Side-chain substitutions in a nanobody against a penicillin-binding C-terminal domain

This site asked a binder to cover a patch of small and aliphatic side chains on β-strands while also accommodating the exposed backbone and charged residues of the neighbouring loops. The target was a penicillin-binding C-terminal domain-containing protein from the Bacteroidota/Chlorobiota group, possibly a single domain of it, and the binder was a nanobody (VHH). All structures and binding effects here are model predictions, and experiments might show otherwise.

Target sequence: MAPGVAALTAPPDTLRSSATTGTPLIRALPAQLNNKPVSRYVLLEAPALSGVAGRSFAWIPEGTTPGTHDVRFRAQHPNAEPDTLVLRIELTS

Starting nanobody: EVQLVESGGGLVQAGGSLRLSCVASGIISSDSLMAWYRQPPGNERDWVATIYRRKTKYADSVKGRFTVSRDNAKNTLYLQMNSLEPEDTATYYCWDFSREIWGQGTLVTVSS

Folding the sequences together gives this model.
């Protein structure tokens, strides 16, 4: 199940980053989405060798084909329904 | 149950050095992505440094002053902190991305 399908039918919030194969990507995720603070991010769809620590995303793009890679997160809010965040990564060699 | 335990924090004058340790209670994979984070008083946790195999990356605010390293035989992650500044005051945490766990933290206080 790909975030690209979700973006074609109902666009979630989308951030963009660039990465180079063989180099770790570290990306701070927003403290707020839709004017609501985010208490936690949970990975929904992500490439191998990636993870989230609080509001910090990390990825080691080893063995991954260059191109566009989408990472999907559930952004949890205090006292509100969660939002979906997409991080679209352009990976170059 | 896997635990991460940070140690080595304390009170130090500006310009000083400290070496933090993070010991894992289970076997650390040699290919684990591990990181140091810090939480200044009244703020959220900020990324400090990451290590994967021999590749390291640092936040701009600590680059050139901090060095992360790992001793896989001892299941230990280190953070060498040199030229400490009062802005480095924080509770320091290690994180193992494969286990998705935090340690309990070790407090570093840098006085001017």
């Amino acid at each position: 199940m790909a975030p690209g399908v979700a973006a074609l039918t109902a666009p979630p919030d989308t951030l963009r980053s660039s990465a180079t194969t063989g180099t770790p990507l570290i990306r701070a995720l927003p403290a707020q989405l839709n004017n609501k603070p985010v208490s936690r991010y949970v990975l929904l769809e992500a490439p191998a060798l990636s993870g989230v620590a609080g509001r910090s995303f990390a990825w080691i793009p080893e063995g991954t084909t260059p191109g566009t890679h989408d990472v999907r997160f559930r952004a949890q809010h205090p006292n509100a329904e969660p939002d979906t965040l997409v991080l679209r990564i352009e990976l170059t060699s | 149950e896997v635990q991460l335990v940070e140690s080595g924090g304390g009170l130090v004058q500006a310009g000083g050095s400290l070496r933090l340790s993070c010991v894992a209670s289970g076997i650390i994979s040699s290919d684990s992505l591990m990181a140091w984070y810090r939480q200044p008083p009244g703020n959220e946790r900020d990324w400090v440094a990451t290590i994967y195999r021999r590749k390291t990356k640092y936040a701009d605010s600590v680059k050139g002053r901090f060095t992360v390293s790992r001793d896989n035989a001892k299941n230990t992650l280190y953070l060498q902190m040199n030229s400490l500044e009062p802005e480095d005051t924080a509770t320091y945490y290690c994180w193992d991305f494969s286990r998705e766990i935090w340690g309990q933290g070790t407090l570093v206080t840098v006085s001017s």

Numbering runs sequentially along each chain and follows no antibody scheme. At the start, binder L33 (CDR1) and Y52 (CDR2) rested on target I60, and binder F97 (CDR3) covered target G51, V52, A53 and A58. The framework also took part, with W47 against target I26, Y37 and W102 against target A53, and E44 paired with target R55. Each variant was made from and compared with the template, the best design up to that point.

With Y to I at position 52 and F to I at position 97, the modelled interface deteriorated sharply. No reliable binding pose emerged. Both aromatic rings had lain on nonpolar target surface, which the smaller, β-branched isoleucines may have covered poorly, but their effects could not be separated.

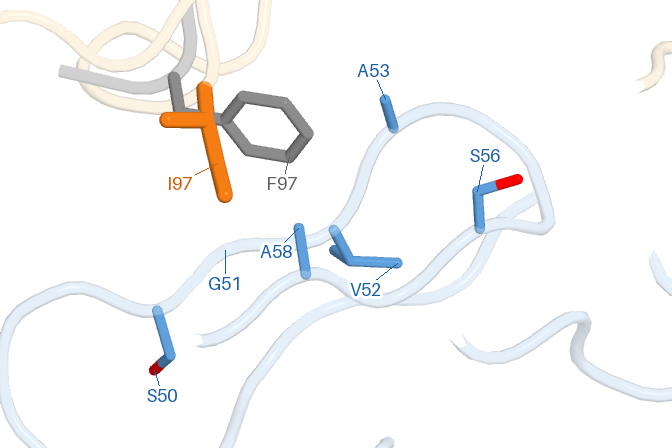
F to I at position 97, with the old side chain in gray, the new one in orange, and target residues including G51, V52, A53 and A58 in blue. Dashes in these pictures mark polar contacts in a single prediction; the text counts only contacts that most of the models share.

T to Y at position 50 and K to Y at position 57, both in CDR2, left the modelled interaction about as strong as before. Y50 kept the threonine's contact with target I26 and also reached A58. Y57 lay against target P24 and I60, giving up the lysine's hydrogen bond to the P24 backbone. Gains and losses may have cancelled, and the template was kept.

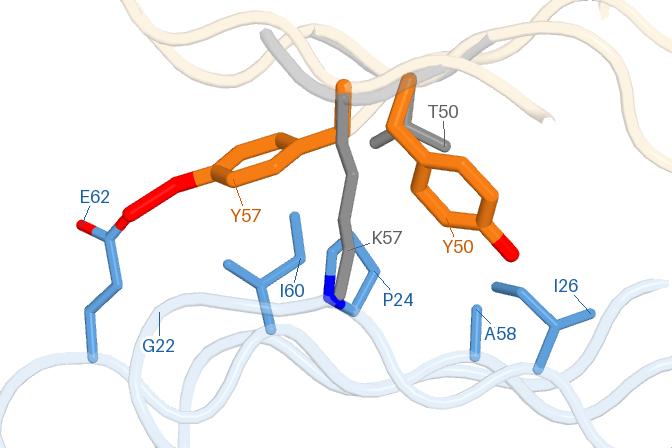
T to Y at position 50 and K to Y at position 57 near target P24, I26, A58 and I60, with the old binder laid onto the new pose.

A variant carrying T to L at position 50 and W to E at position 95 greatly underperformed in silico, and its placement was uncertain. W95, in CDR3, had touched target A53. A carboxylate is costly to bury against a methyl group, making glutamate a plausible cause, although it was not tested alone.

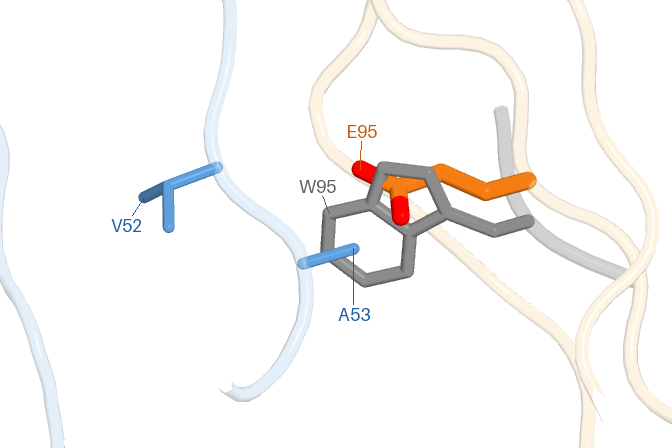
W to E at position 95, beside target V52 and A53.

Combining L to I at position 33 with Y to N at position 52 made the modelled interaction much weaker, with no dependable pose. Both original residues had met target I60. Altered branching at one and a short polar amide at the other could each have loosened that hydrophobic contact.

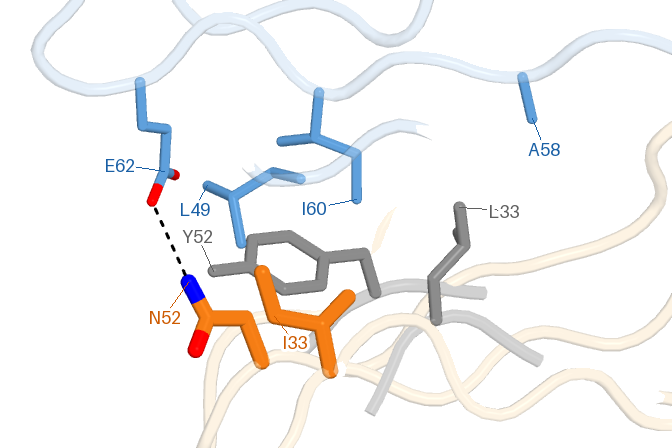
L to I at position 33 and Y to N at position 52, with target L49, A58, I60 and E62.

Y to V at position 52, on its own, underperformed in silico. The model could not place this variant with confidence. Valine is hydrophobic but short, and probably could not reach across target I60 as the ring had.

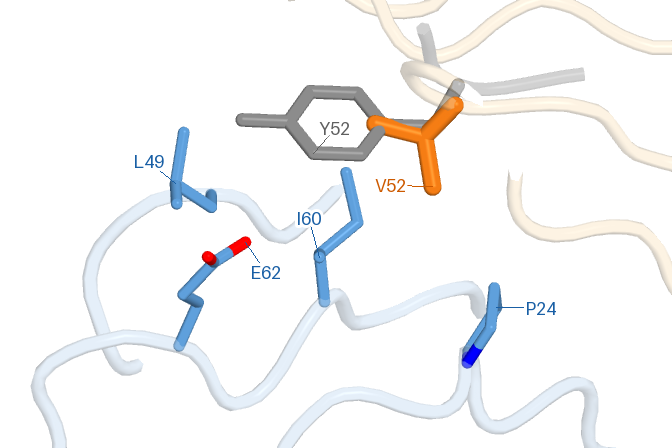
Y to V at position 52, near target P24, L49, I60 and E62.

The modelled interaction also got weaker with Y to R at position 52, and the pose was again unresolved. Arginine offered length and a charge complementary to nearby target E62, but these apparently did not replace a broad aromatic face against I60.

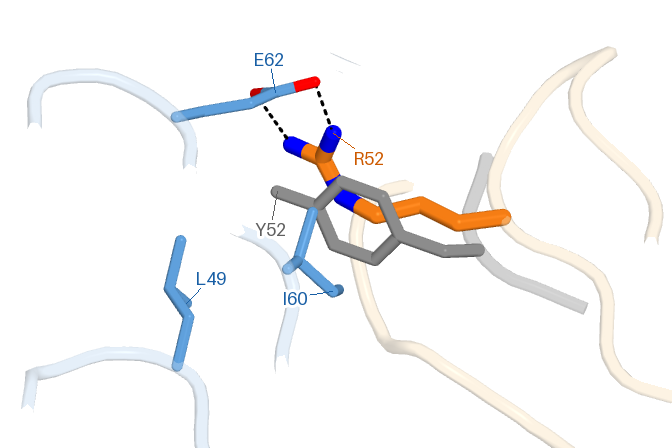
Y to R at position 52, near target L49, I60 and E62.

T to I at position 50 together with W to M at position 95 performed about as well in silico as the template. I50 added target P24 to the existing I26 contact, and M95 still touched target A53. Elsewhere, binder L33 gained target A58 while binder Y37 lost A53. These nonpolar replacements seemed tolerable as a pair, but were not carried forward.

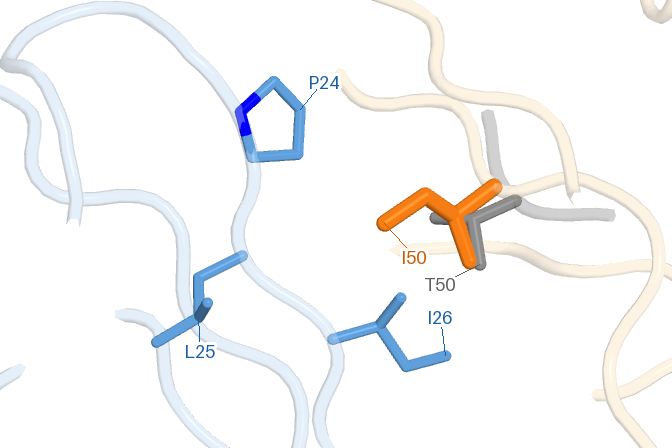
T to I at position 50, beside target P24, L25 and I26.

With R to K at position 53 and F to L at position 97, the modelled interface improved. K53, in CDR2, preserved the salt bridge to target E62. L97 left the surface that phenylalanine had covered and settled against target S50 and I60. Binder Y52 also gained target P24, binder K55 gained a hydrogen bond to target T23, and binder W95 reached target A58. This suggested a closer overall fit, though neither substitution could be credited alone. The variant became the template.

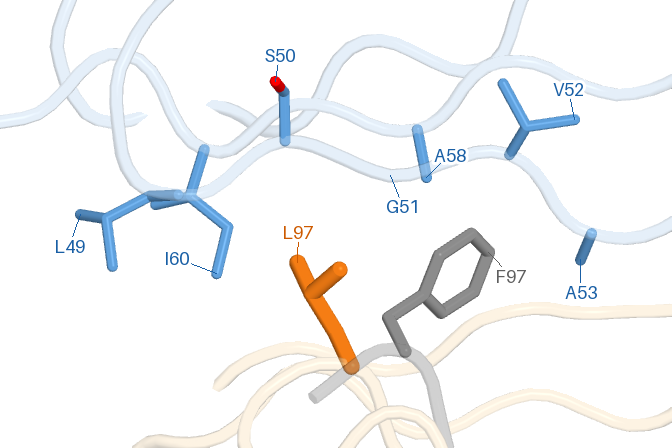
F to L at position 97, with target S50, G51, V52, A53, A58 and I60.

K to M at position 57 made the modelled interaction stronger. The lysine's hydrogen bond to the backbone of target P24 gave way to nonpolar contact with P24 and I26, and binder E44 gained close contact with target R55. A flexible, uncharged chain probably suited the proline and isoleucine better than an ammonium group did. M57 was carried into the new template.

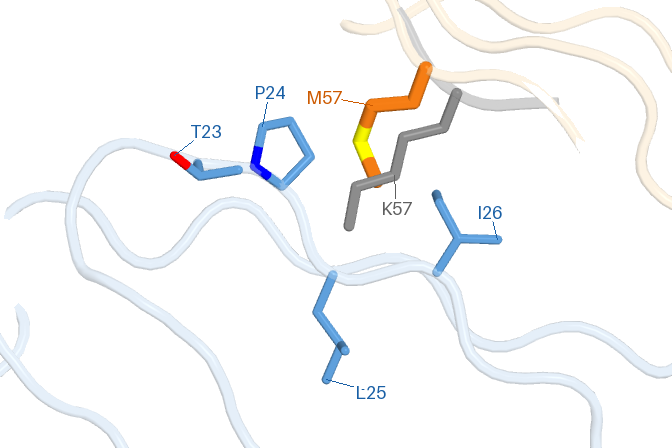
K to M at position 57, beside target T23, P24, L25 and I26.

Y to V at position 52, now paired with W to T at position 95, underperformed heavily in silico and gave no credible pose. In this template Y52 touched target P24 and I60 and hydrogen-bonded to E62, while W95 covered target A53 and A58. Two small side chains probably left much of that surface unfilled.

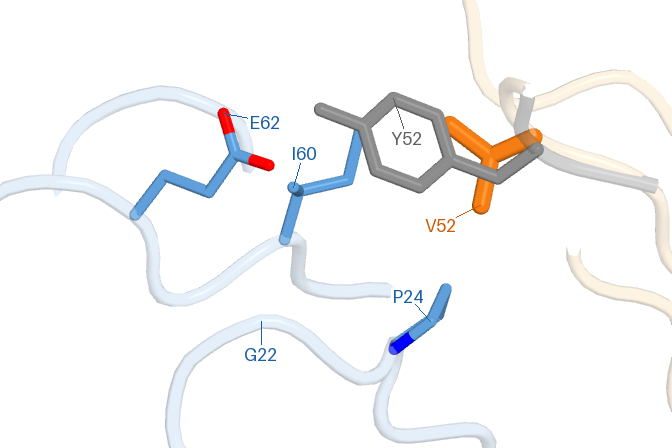
Y to V at position 52 near target G22, P24, I60 and E62, with the variant laid onto the earlier design's pose.

The modelled interface deteriorated severely with K to Y at position 55 and L to H at position 97. No trustworthy arrangement was found. Binder K55, in CDR2, had hydrogen-bonded to target T23 and the G22 backbone, which a rigid tyrosine might not reproduce, and histidine brought a polar ring to where leucine had met target I60.

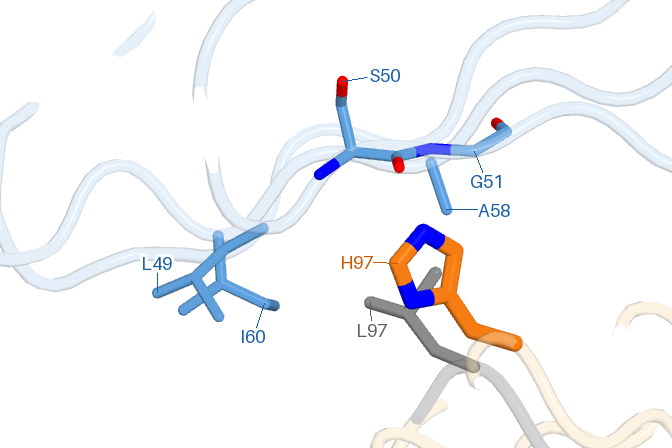
L to H at position 97, with target L49, S50, G51, A58 and I60.

K to R at position 55 with L to Y at position 97 made the modelled interaction far weaker. The binder's new arginine kept the bond to the target G22 backbone and lost that to T23, while touching P24 and I60 and forming a salt bridge with E62. Y97 moved from target S50 and I60 to G51, V52 and A58. Binder Y52 gained target L49, but binder L33, E44 and T50 lost close contact with target P24, R55 and I26, respectively. The added salt bridge apparently could not offset a shifted fit.

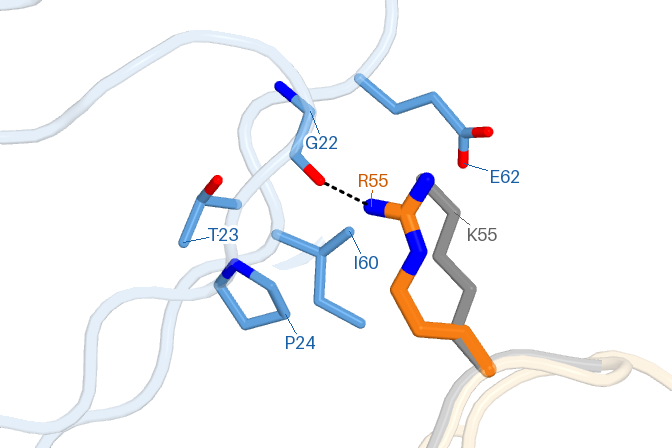
K to R at position 55 near target G22, T23, P24, I60 and E62, with the old binder laid onto the new pose.

L to F at both positions 33 and 97 underperformed by a wide margin in silico. F33 retained target I60 but exchanged P24 for L49 and A58, and F97 left target S50 and I60 for G51, A53 and A58. Binder E44 and T50 lost the same close contacts as in the preceding variant, and W95 lost target A58. The two rings may have crowded each other around A58 and displaced the binder.

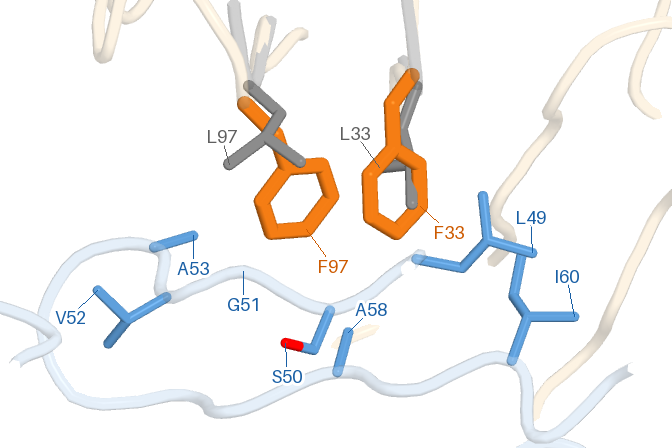
L to F at positions 33 and 97 near target L49, G51, A53, A58 and I60, with the old binder laid onto the new pose.

Y to W at position 52 with K to R at position 53 outperformed the template in silico. W52 lost the tyrosine's hydrogen bond to target E62 but stayed against P24, I60 and E62 and extended to G22. The restored R53 kept the salt bridge to E62. The wider indole surface was a plausible source of the gain, although no variant isolated it. Both substitutions entered the template.

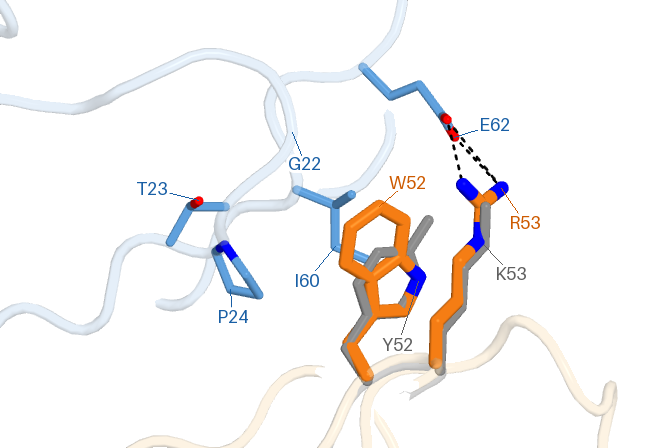
Y to W at position 52 and K to R at position 53, with target G22, T23, P24, I60 and E62.

L to F at position 33, this time alone, made the modelled interaction much weaker and left the pose in doubt. Leucine had fitted against target P24 and I60, which binder W52 also touched, so there was probably too little room for another ring.

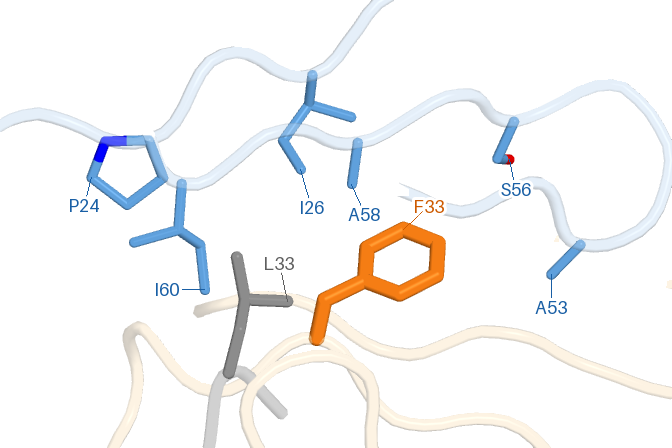
L to F at position 33, with target P24, I26, A58 and I60.

After L to Q at position 97, the modelled interface deteriorated markedly. Glutamine formed a hydrogen bond to the backbone of target L49 but lost leucine's contacts with S50 and I60, and binder W52 slipped off target G22. Nonpolar packing thus appeared to be worth more here than the new polar bond.

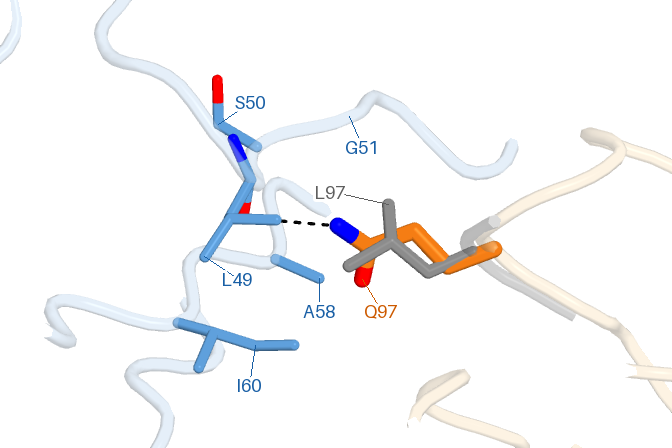
L to Q at position 97, with target L49, S50, G51, A58 and I60.

A variant with R to I at position 53 and K to Y at position 55 strongly underperformed in silico, without a well-defined pose. Isoleucine could not form the salt bridge to target E62, and tyrosine replaced the lysine that had bonded to target G22 and T23. Either loss may have freed this edge of the interface.

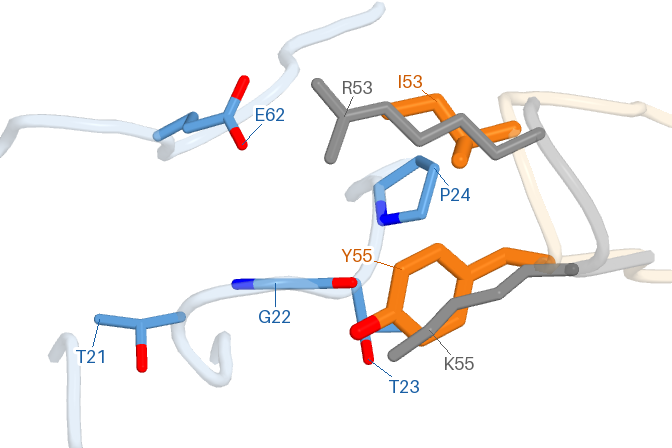
R to I at position 53 and K to Y at position 55 near target G22, T23 and E62, with the variant laid onto the earlier design's pose.

L to I at position 33 with L to K at position 97 left the modelled interaction far weaker, and the binder could not be positioned reliably. Both leucines had touched target I60. A charge beside that side chain, a β-branch at position 33, or both may have disrupted the packing.

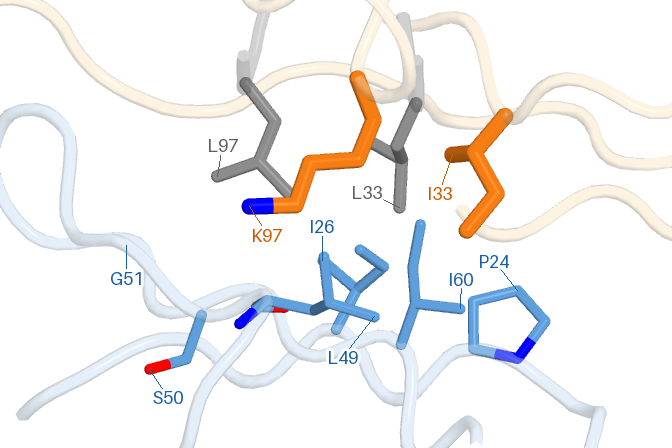
L to I at position 33 and L to K at position 97, with target P24, I26, S50 and I60.

The best design overall differed from the start by Y to W at position 52, K to M at position 57 and F to L at position 97, with position 53 having returned to R. It far outperformed the starting nanobody in silico, and its interface was predicted with confidence.

Final nanobody: EVQLVESGGGLVQAGGSLRLSCVASGIISSDSLMAWYRQPPGNERDWVATIWRRKTMYADSVKGRFTVSRDNAKNTLYLQMNSLEPEDTATYYCWDLSREIWGQGTLVTVSS

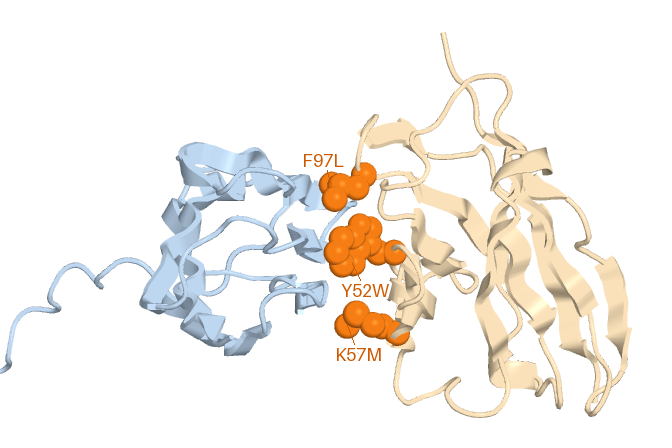
The final complex, with the target in pale blue, the binder in pale orange and the side chains that differ from the start as orange spheres.

The predictions favored a closely fitted hydrophobic core on target P24, I26 and I60, made from leucines at binder positions 33 and 97, a large aromatic residue at 52 and methionine at 57. At the rim, the best design had a positive charge at binder position 53 facing target E62, and lysine at 55 bonding to target G22 and T23. Binder Y37, E44, W47 and W102 supplied framework contacts but were never varied, while positions 50 and 95 tolerated some bulky, uncharged alternatives. The predictions argued against small or charged residues at 52, phenylalanine at 33 and polar residues at 97. Less certainly, since they appeared only in pairs, it seemed best to avoid isoleucine at 33, small or acidic residues at 95, loss of the charge at 53, replacement of lysine at 55, and a return to an aromatic ring at 97.